# Substitutions in a nanobody against a response regulator receiver domain

The target is a response regulator receiver domain-containing protein from Pelagibacterium luteolum: MIRVLYVEDESLLAISVEEVMESEGYRVQLAHDGDEGLELASSFNPQIIVTDYMMPRLDGLSMVRKLREAGVTVPVIVTTAVPEESLSPELQEQYDIYLGKPFTDAEIIDALRRFNVTV

The starting binder is a 123-residue nanobody: QVQLQESGGGLVQAGGSLRLSCTASGRTLSRYTVGWFRQAPGKEREFVATVNHRGVVTDYADSVKGRFTISRDNAKNTVYLQMNSLKPEDTAVYYCAATRSRSLLSRDEYDYWGQGTQVTVSS

Structure prediction before any mutation:
Amino acid sequence: MIRVLYVEDESLLAISVEEVMESEGYRVQLAHDGDEGLELASSFNPQIIVTDYMMPRLDGLSMVRKLREAGVTVPVIVTTAVPEESLSPELQEQYDIYLGKPFTDAEIIDALRRFNVTV
Amino acid sequence: QVQLQESGGGLVQAGGSLRLSCTASGRTLSRYTVGWFRQAPGKEREFVATVNHRGVVTDYADSVKGRFTISRDNAKNTVYLQMNSLKPEDTAVYYCAATRSRSLLSRDEYDYWGQGTQVTVSS
Repeated sequence: MIRVLYVEDESLLAISVEEVMESEGYRVQLAHDGDEGLELASSFNPQIIVTDYMMPRLDGLSMVRKLREAGVTVPVIVTTAVPEESLSPELQEQYDIYLGKPFTDAEIIDALRRFNVTV
Repeated sequence: QVQLQESGGGLVQAGGSLRLSCTASGRTLSRYTVGWFRQAPGKEREFVATVNHRGVVTDYADSVKGRFTISRDNAKNTVYLQMNSLKPEDTAVYYCAATRSRSLLSRDEYDYWGQGTQVTVSS
């Protein structure tokens, strides 16, 4: 199973999206903020990261930048209501796929399927 | 602005291989999603393949899956399309295109286009 770290501070959304990903055969670990995401990236060893952008304390793209600085190259989907064109070029370098909120079940699964990830 | 130039086209027999290159001048492609498109005479331009700025997200038209491979070498500022098991229906002018967008709709949202290179596959 492909391992997905899903970083999302909204609990009901997180659980709902986790269920969708699991129903499609992904092994999902939730993280509820960016600091937990950093910790779990090392212990869970994800093959894909899906992260919200706007979260308190450590936002999702700053979390990814810290992971990149530590040598982590895992593919990243950013989920956010912030328009992509409003993100600075430096922020845009942190993710591989932008997925605007609100998104459908089909859209998140399609995004996950676009990565060249092997088990 | 990004100025794109395709190369590597030519005449090849069916079953053969070609590698197309897309190189940017004056600007680096390292922040861009790059795609390949093709247009046969009398037909609409169609999507062939795309690769994101890091090379970890790819997509292919169904008609070329398993035969074509898109890749990039950011140190050489170049994106490649390796075309294997070529068929006469692959005959077209091939265009590379670039965009900064990282949305799921990257098949349709390309800002910069090359002039094209001819690929002709004979039986």

The site on the target centers on the strand Ile97, Tyr98 and Leu99. Loop residues such as Asp96 and Phe115 border it, along with helical residues including Glu84, Glu93, Glu107 and Arg114.

Every structure and outcome here is a computed prediction, not an experimental result. Numbering is sequential along each chain, with no antibody scheme. Substitutions are always in the binder, and each round is compared with the working design, the best so far.

## Round 1: Val56Arg and Leu104Tyr

The starting design has no reliable pose, so neither Val56 in CDR2 nor Leu104 in CDR3 has assignable contacts. Under these bulkier substitutions, predicted binding is worse. The pose stays uncertain, leaving the loss unexplained, and both are dropped.

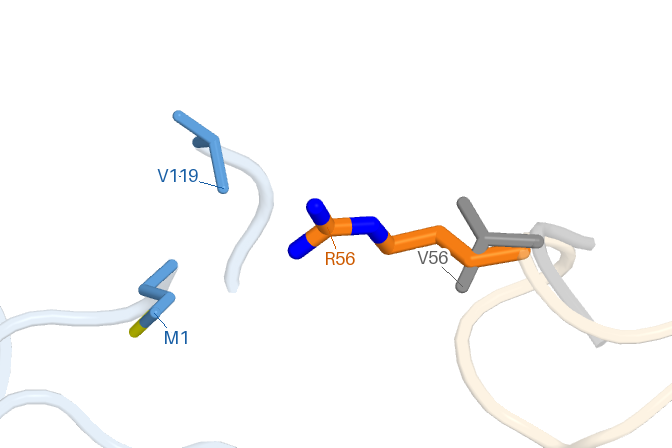
Val56Arg near target Met1 and Val119, with the old binder laid onto the new pose (old side chain gray, new orange, target residues blue). Dashes in these pictures mark polar contacts in a single prediction; the text follows the consensus of the predictions, so the two can differ.

## Round 2: Asn52Val

Asn52, in CDR2, also has no defined partner. With valine, predicted affinity falls. There is still no dependable pose to show why, and asparagine stays.

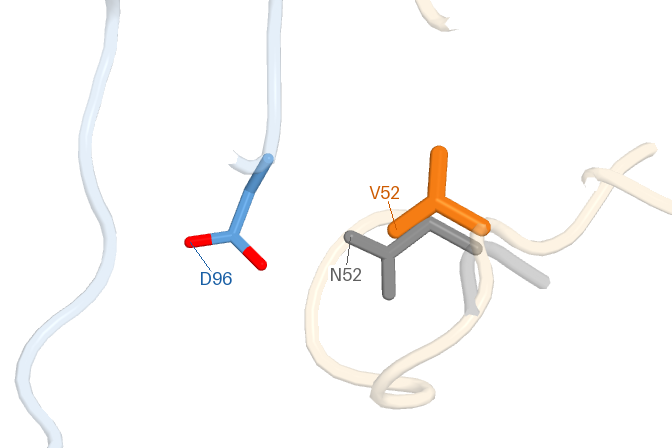
Asn52Val beside target Asp96.

## Round 3: Arg54Gly

This removes a long, positive CDR2 side chain whose contacts are undefined. The predicted outcome for engagement of the target is a loss. The placement remains unresolved, and arginine stays.

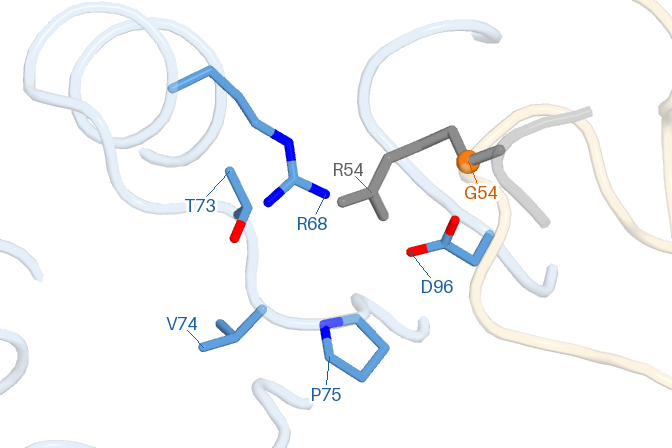
Arg54Gly with target Arg68, Thr73, Val74, Pro75 and Asp96.

## Round 4: Thr58Val and Ser101Arg

Thr58 in CDR2 and Ser101 in CDR3 likewise lack settled contacts. Under this pair, modelled binding is better, and both enter the working design.

A credible pose now appears. Val58 forms a backbone-to-backbone hydrogen bond with target Arg114, while Arg101 grazes target Glu84. Backbone bonding does not require valine, so the contacts cannot say which substitution helps.

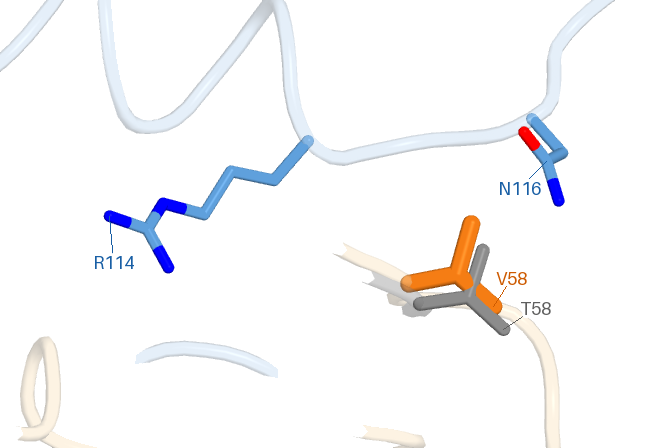
Thr58Val with target Arg114 and Asn116.

## Round 5: Arg101Gly

Arg101 only brushes target Glu84. With glycine, predicted affinity falls sharply and the pose becomes uncertain. So light a contact hardly explains this; glycine may make CDR3 too flexible. The substitution is discarded.

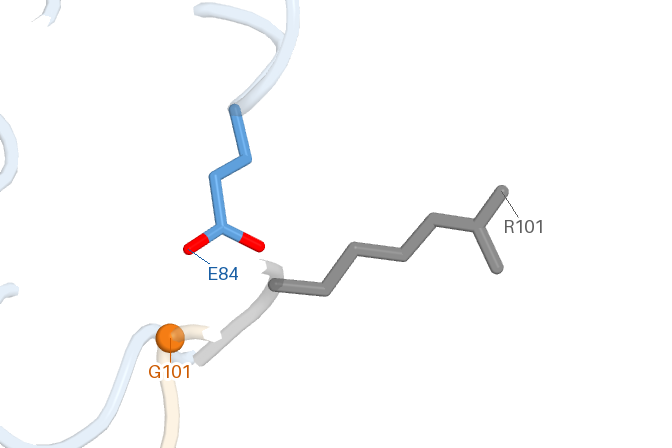
Arg101Gly beside target Glu84.

## Round 6: Val56Thr

Val56 rests against target Pro75 and Asp96, and its backbone bonds to that of target Asn116. The computed outcome of threonine is a loss, with no reliable pose. Threonine has a similar shape but trades a methyl for a hydroxyl, suggesting that this spot prefers a nonpolar surface. Valine stays.

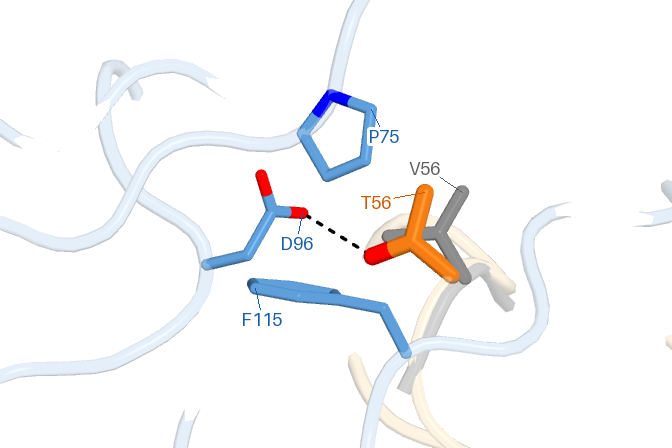
Val56Thr with target Pro75, Asp96 and Phe115.

## Round 7: His53Tyr and Arg54Asn

In CDR2, His53 grazes target Tyr95 and Asp96. Arg54 packs and forms a salt bridge with target Asp96 and hydrogen-bonds to the target's Thr73 backbone, despite the target's positive Arg68 nearby.

Under this pair, predicted binding is far worse, and the pose dissolves. Losing the salt bridge is a plausible cause, though tyrosine may contribute. Neither is kept.

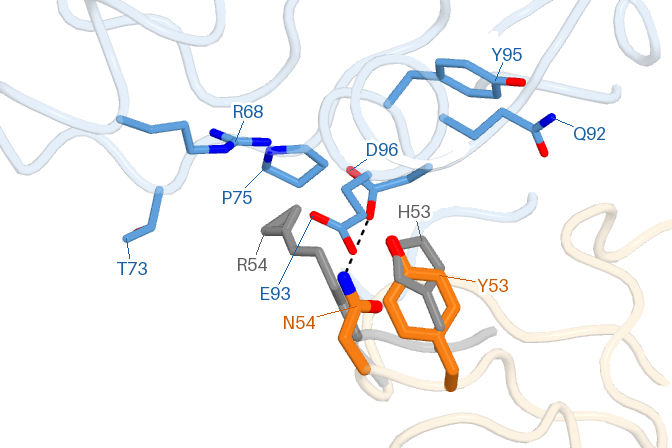
Arg54Asn and His53Tyr with target residues including Thr73, Tyr95 and Asp96.

## Round 8: Val57Ala and Arg101Ser

Val57, in CDR2, lies against target Ile97, Arg114 and Phe115, while Arg101 skims target Glu84. With these substitutions, modelled affinity rises, and both are adopted.

Ala57 keeps the same partners, and the restored Ser101 hydrogen-bonds to target Glu84. Binder Val56 gains packing against target Phe115, and binder Leu104 against target Leu99 and Glu107. Smaller side chains may allow a closer fit, but the credit cannot be divided.

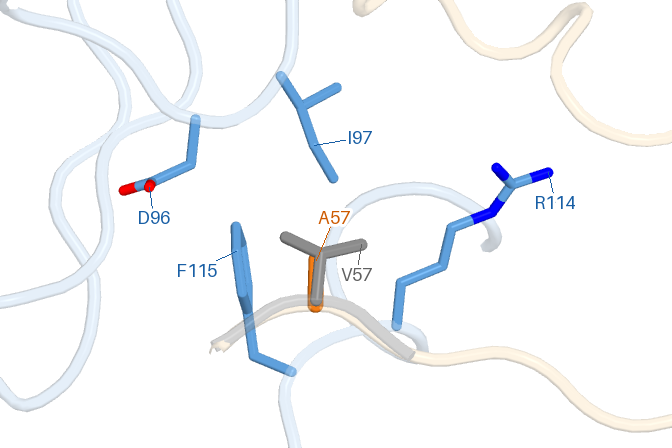
Val57Ala with target Asp96, Ile97, Arg114 and Phe115.

## Round 9: Arg54Val and Leu104Trp

Arg54 holds target Asp96 and Thr73. Leu104 nestles against target Leu99, Glu107, Ala111 and Arg114, with a backbone hydrogen bond to that arginine.

The predicted outcome is a large loss, leaving no trustworthy pose. Valine cannot form the salt bridge, and tryptophan may overfill the leucine's space. Either could be responsible, and both are dropped.

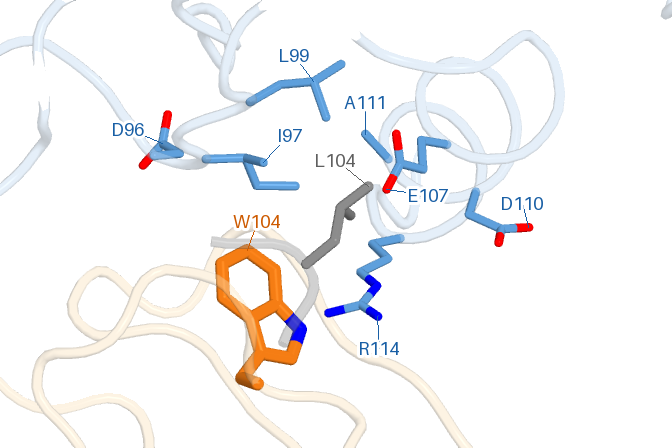
Leu104Trp laid onto the earlier pose, with target residues including Leu99, Ala111 and Arg114.

## Round 10: Leu105His

Leu105, in CDR3, makes no lasting contact with the target. Under Leu105His, predicted binding is better, and histidine joins the working design.

His105 packs against and hydrogen-bonds to target Glu107, and binder Leu104 gains contact with target Ile97 and Asp110. A hydrogen-bond donor probably suits this acidic edge better than leucine does.

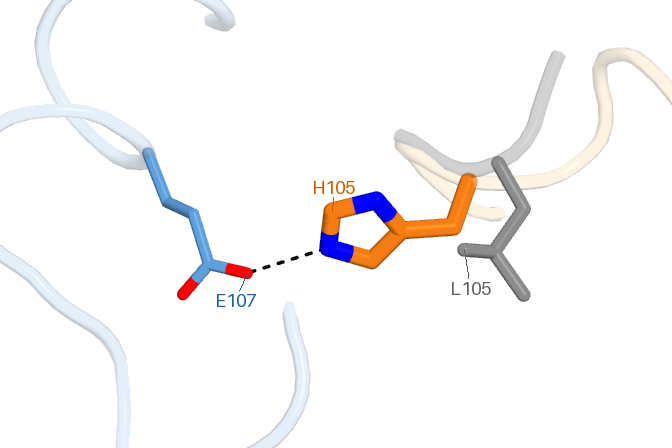
Leu105His beside target Glu107.

## Round 11: Arg54Ser and Ala57Trp

Arg54 pairs with target Asp96, and Ala57 sits against target Ile97, Arg114 and Phe115. With serine and tryptophan, computed affinity falls steeply, and no clear pose remains. Lost charge, crowding at position 57, or both could explain it. The working design is unchanged.

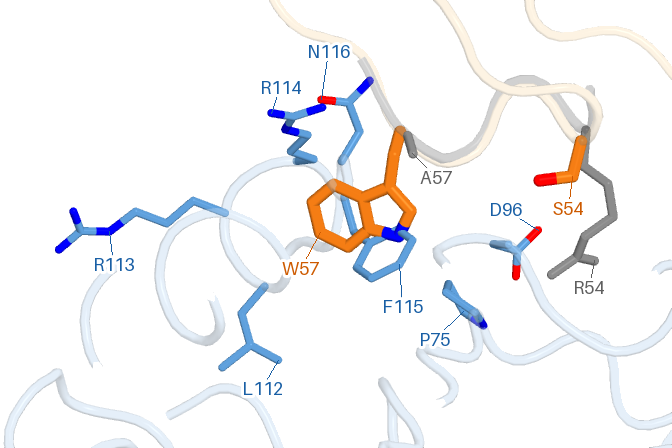
Ala57Trp and Arg54Ser laid onto the earlier pose, with target residues including Asp96, Arg114 and Phe115.

## Round 12: Arg54Asn

Here Arg54, with its links to target Asp96 and Thr73, is replaced alone. The predicted outcome is a large loss, so arginine stays.

Asn54 hydrogen-bonds to target Asp96, but the salt bridge and Thr73 bond are gone, and binder Asn52 loses its own bond to that aspartate. A short, neutral donor apparently cannot replace arginine's charge and reach.

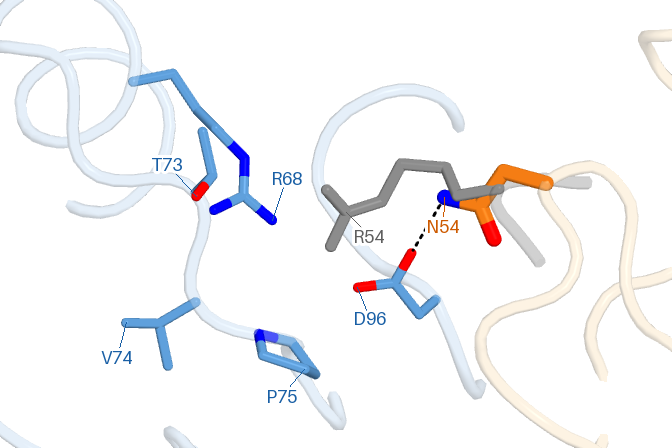
Arg54Asn with target Arg68, Thr73, Val74, Pro75 and Asp96.

## Round 13: Arg100Thr

Arg100, in CDR3, has no steady partner on the target. Under Arg100Thr, modelled binding is better, and threonine is carried forward. Thr100 only brushes target Gln92, too little to explain the gain.

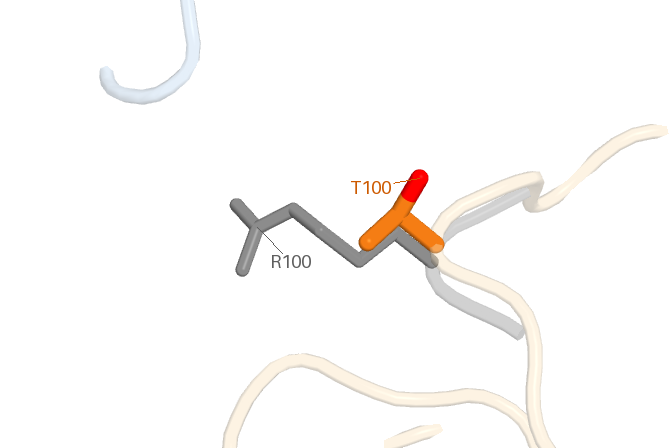
Arg100Thr, with no target residue close enough to draw.

## Round 14: Glu109Lys

Glu109, also in CDR3, makes no consistent target contact. With lysine, predicted affinity rises, and the substitution is kept.

Lys109 finds no partner either, but binder Arg107 no longer sits close to the like-charged target Arg114. The benefit may be indirect, through eased repulsion or a better charge match to this acidic target.

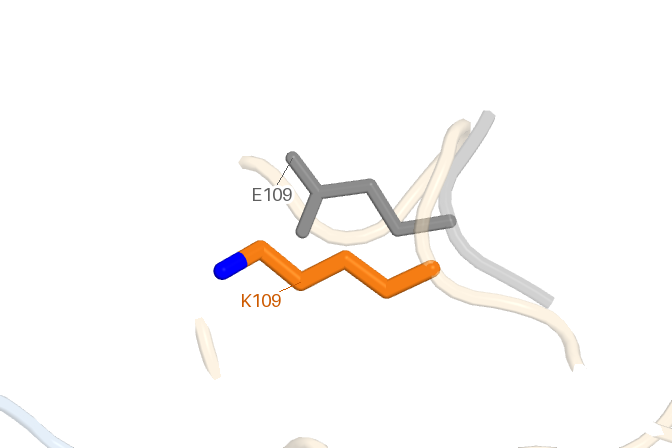
Glu109Lys, with no target residue near enough to show.

## Round 15: Arg102Trp and His105Gln

Arg102, in CDR3, forms a salt bridge with target Glu93, hydrogen-bonds to the target's Gln92 backbone and packs against target Tyr95. Its own backbone bonds to target Glu84 and Tyr98. His105 engages target Glu107. The computed outcome of replacing both is a large loss, and neither substitution is kept.

Trp102 retains its backbone bonds and lies against target Gln92, Glu93 and Tyr95, but loses the salt bridge and Gln92 bond. Gln105 packs against target Leu99 and Glu107 and bonds to the target's Gly100 backbone instead of Glu107. Binder Leu104 loses its bond to target Arg114, while binder Asn52 and His53 gain contacts around target Tyr95 and Asp96. The new contacts seemingly cannot offset the lost polar ones, though neither substitution is isolated.

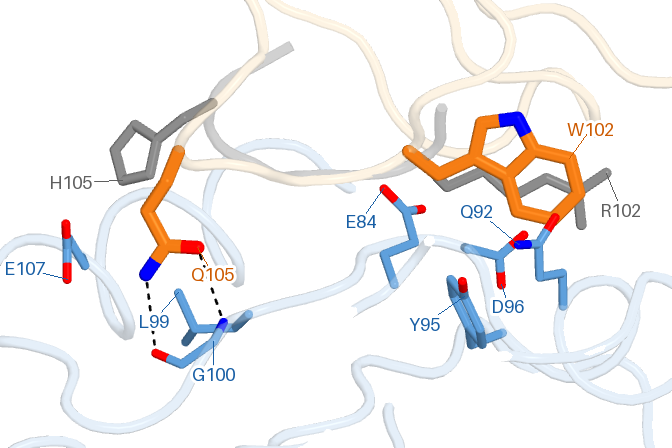
Arg102Trp and His105Gln with target residues including Glu84, Gln92, Tyr95 and Glu107.

## Round 16: Arg54Thr

Arg54 still links target Asp96 and Thr73. Under Arg54Thr, predicted binding is far worse, and arginine stays. Thr54 scarcely reaches target Asp96, although binder Val56 regains its backbone bond with target Asn116. Again, a short, uncharged side chain seems inadequate.

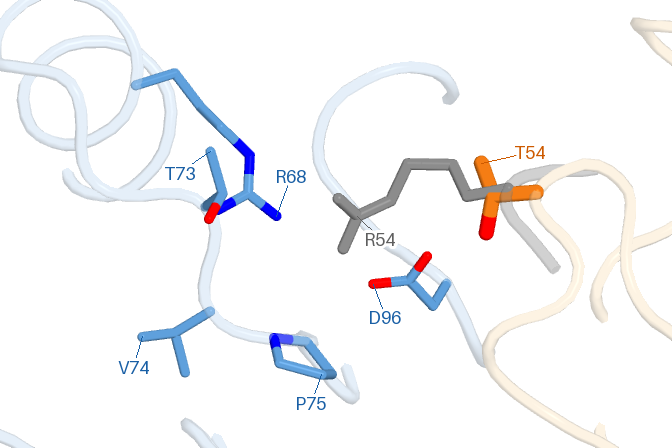
Arg54Thr with target Arg68, Thr73, Val74, Pro75 and Asp96.

## The resulting design

The best design, from round 14, carries Val57Ala, Thr58Val, Arg100Thr, Leu105His and Glu109Lys. It is predicted to bind far better than the start, with a confidently modelled interface.

Its sequence is: QVQLQESGGGLVQAGGSLRLSCTASGRTLSRYTVGWFRQAPGKEREFVATVNHRGVAVDYADSVKGRFTISRDNAKNTVYLQMNSLKPEDTAVYYCAATTSRSLHSRDKYDYWGQGTQVTVSS

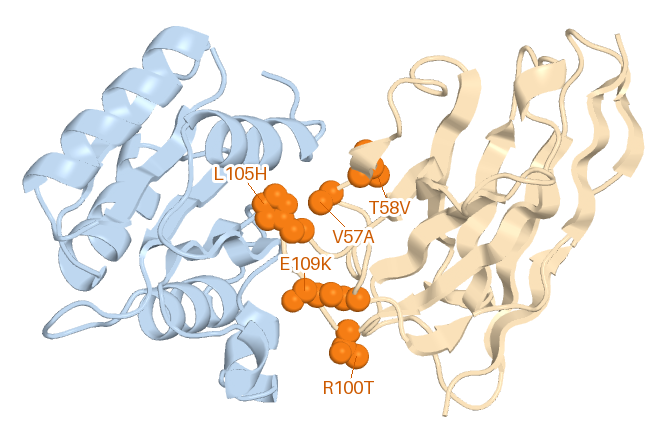
The final complex, with the target pale blue, the binder pale orange and side chains that differ from the start as orange spheres.

## What this target wants from a binder

The predictions favor long, positive side chains facing the target's acidic residues. The clearest case is binder Arg54 at target Asp96, since every variant lacking it fares worse. Binder Arg102 and Arg31 pair with target Glu93, and binder Asp59 with target Arg114, although positions 31 and 59 are untested.

They also favor modest nonpolar side chains: binder Val56 and Ala57 against target Phe115, and binder Leu104 across target Ile97, Leu99 and Ala111. Binder Asn52, Ser101 and His105 supply hydrogen bonds to target Asp96, Glu84 and Glu107, respectively. The binder's backbone bonds to the target's Arg114 at position 58 and to its Tyr98 at positions 102 and 104. Away from the main contacts, binder Thr100 and Lys109 are preferred.

In the binder, the predictions argue against short, neutral residues at 54, valine at 52, threonine at 56 and glycine at 101. Large aromatics at 53, 57, 102 and 104 also look unfavorable, though each is tried only alongside another substitution.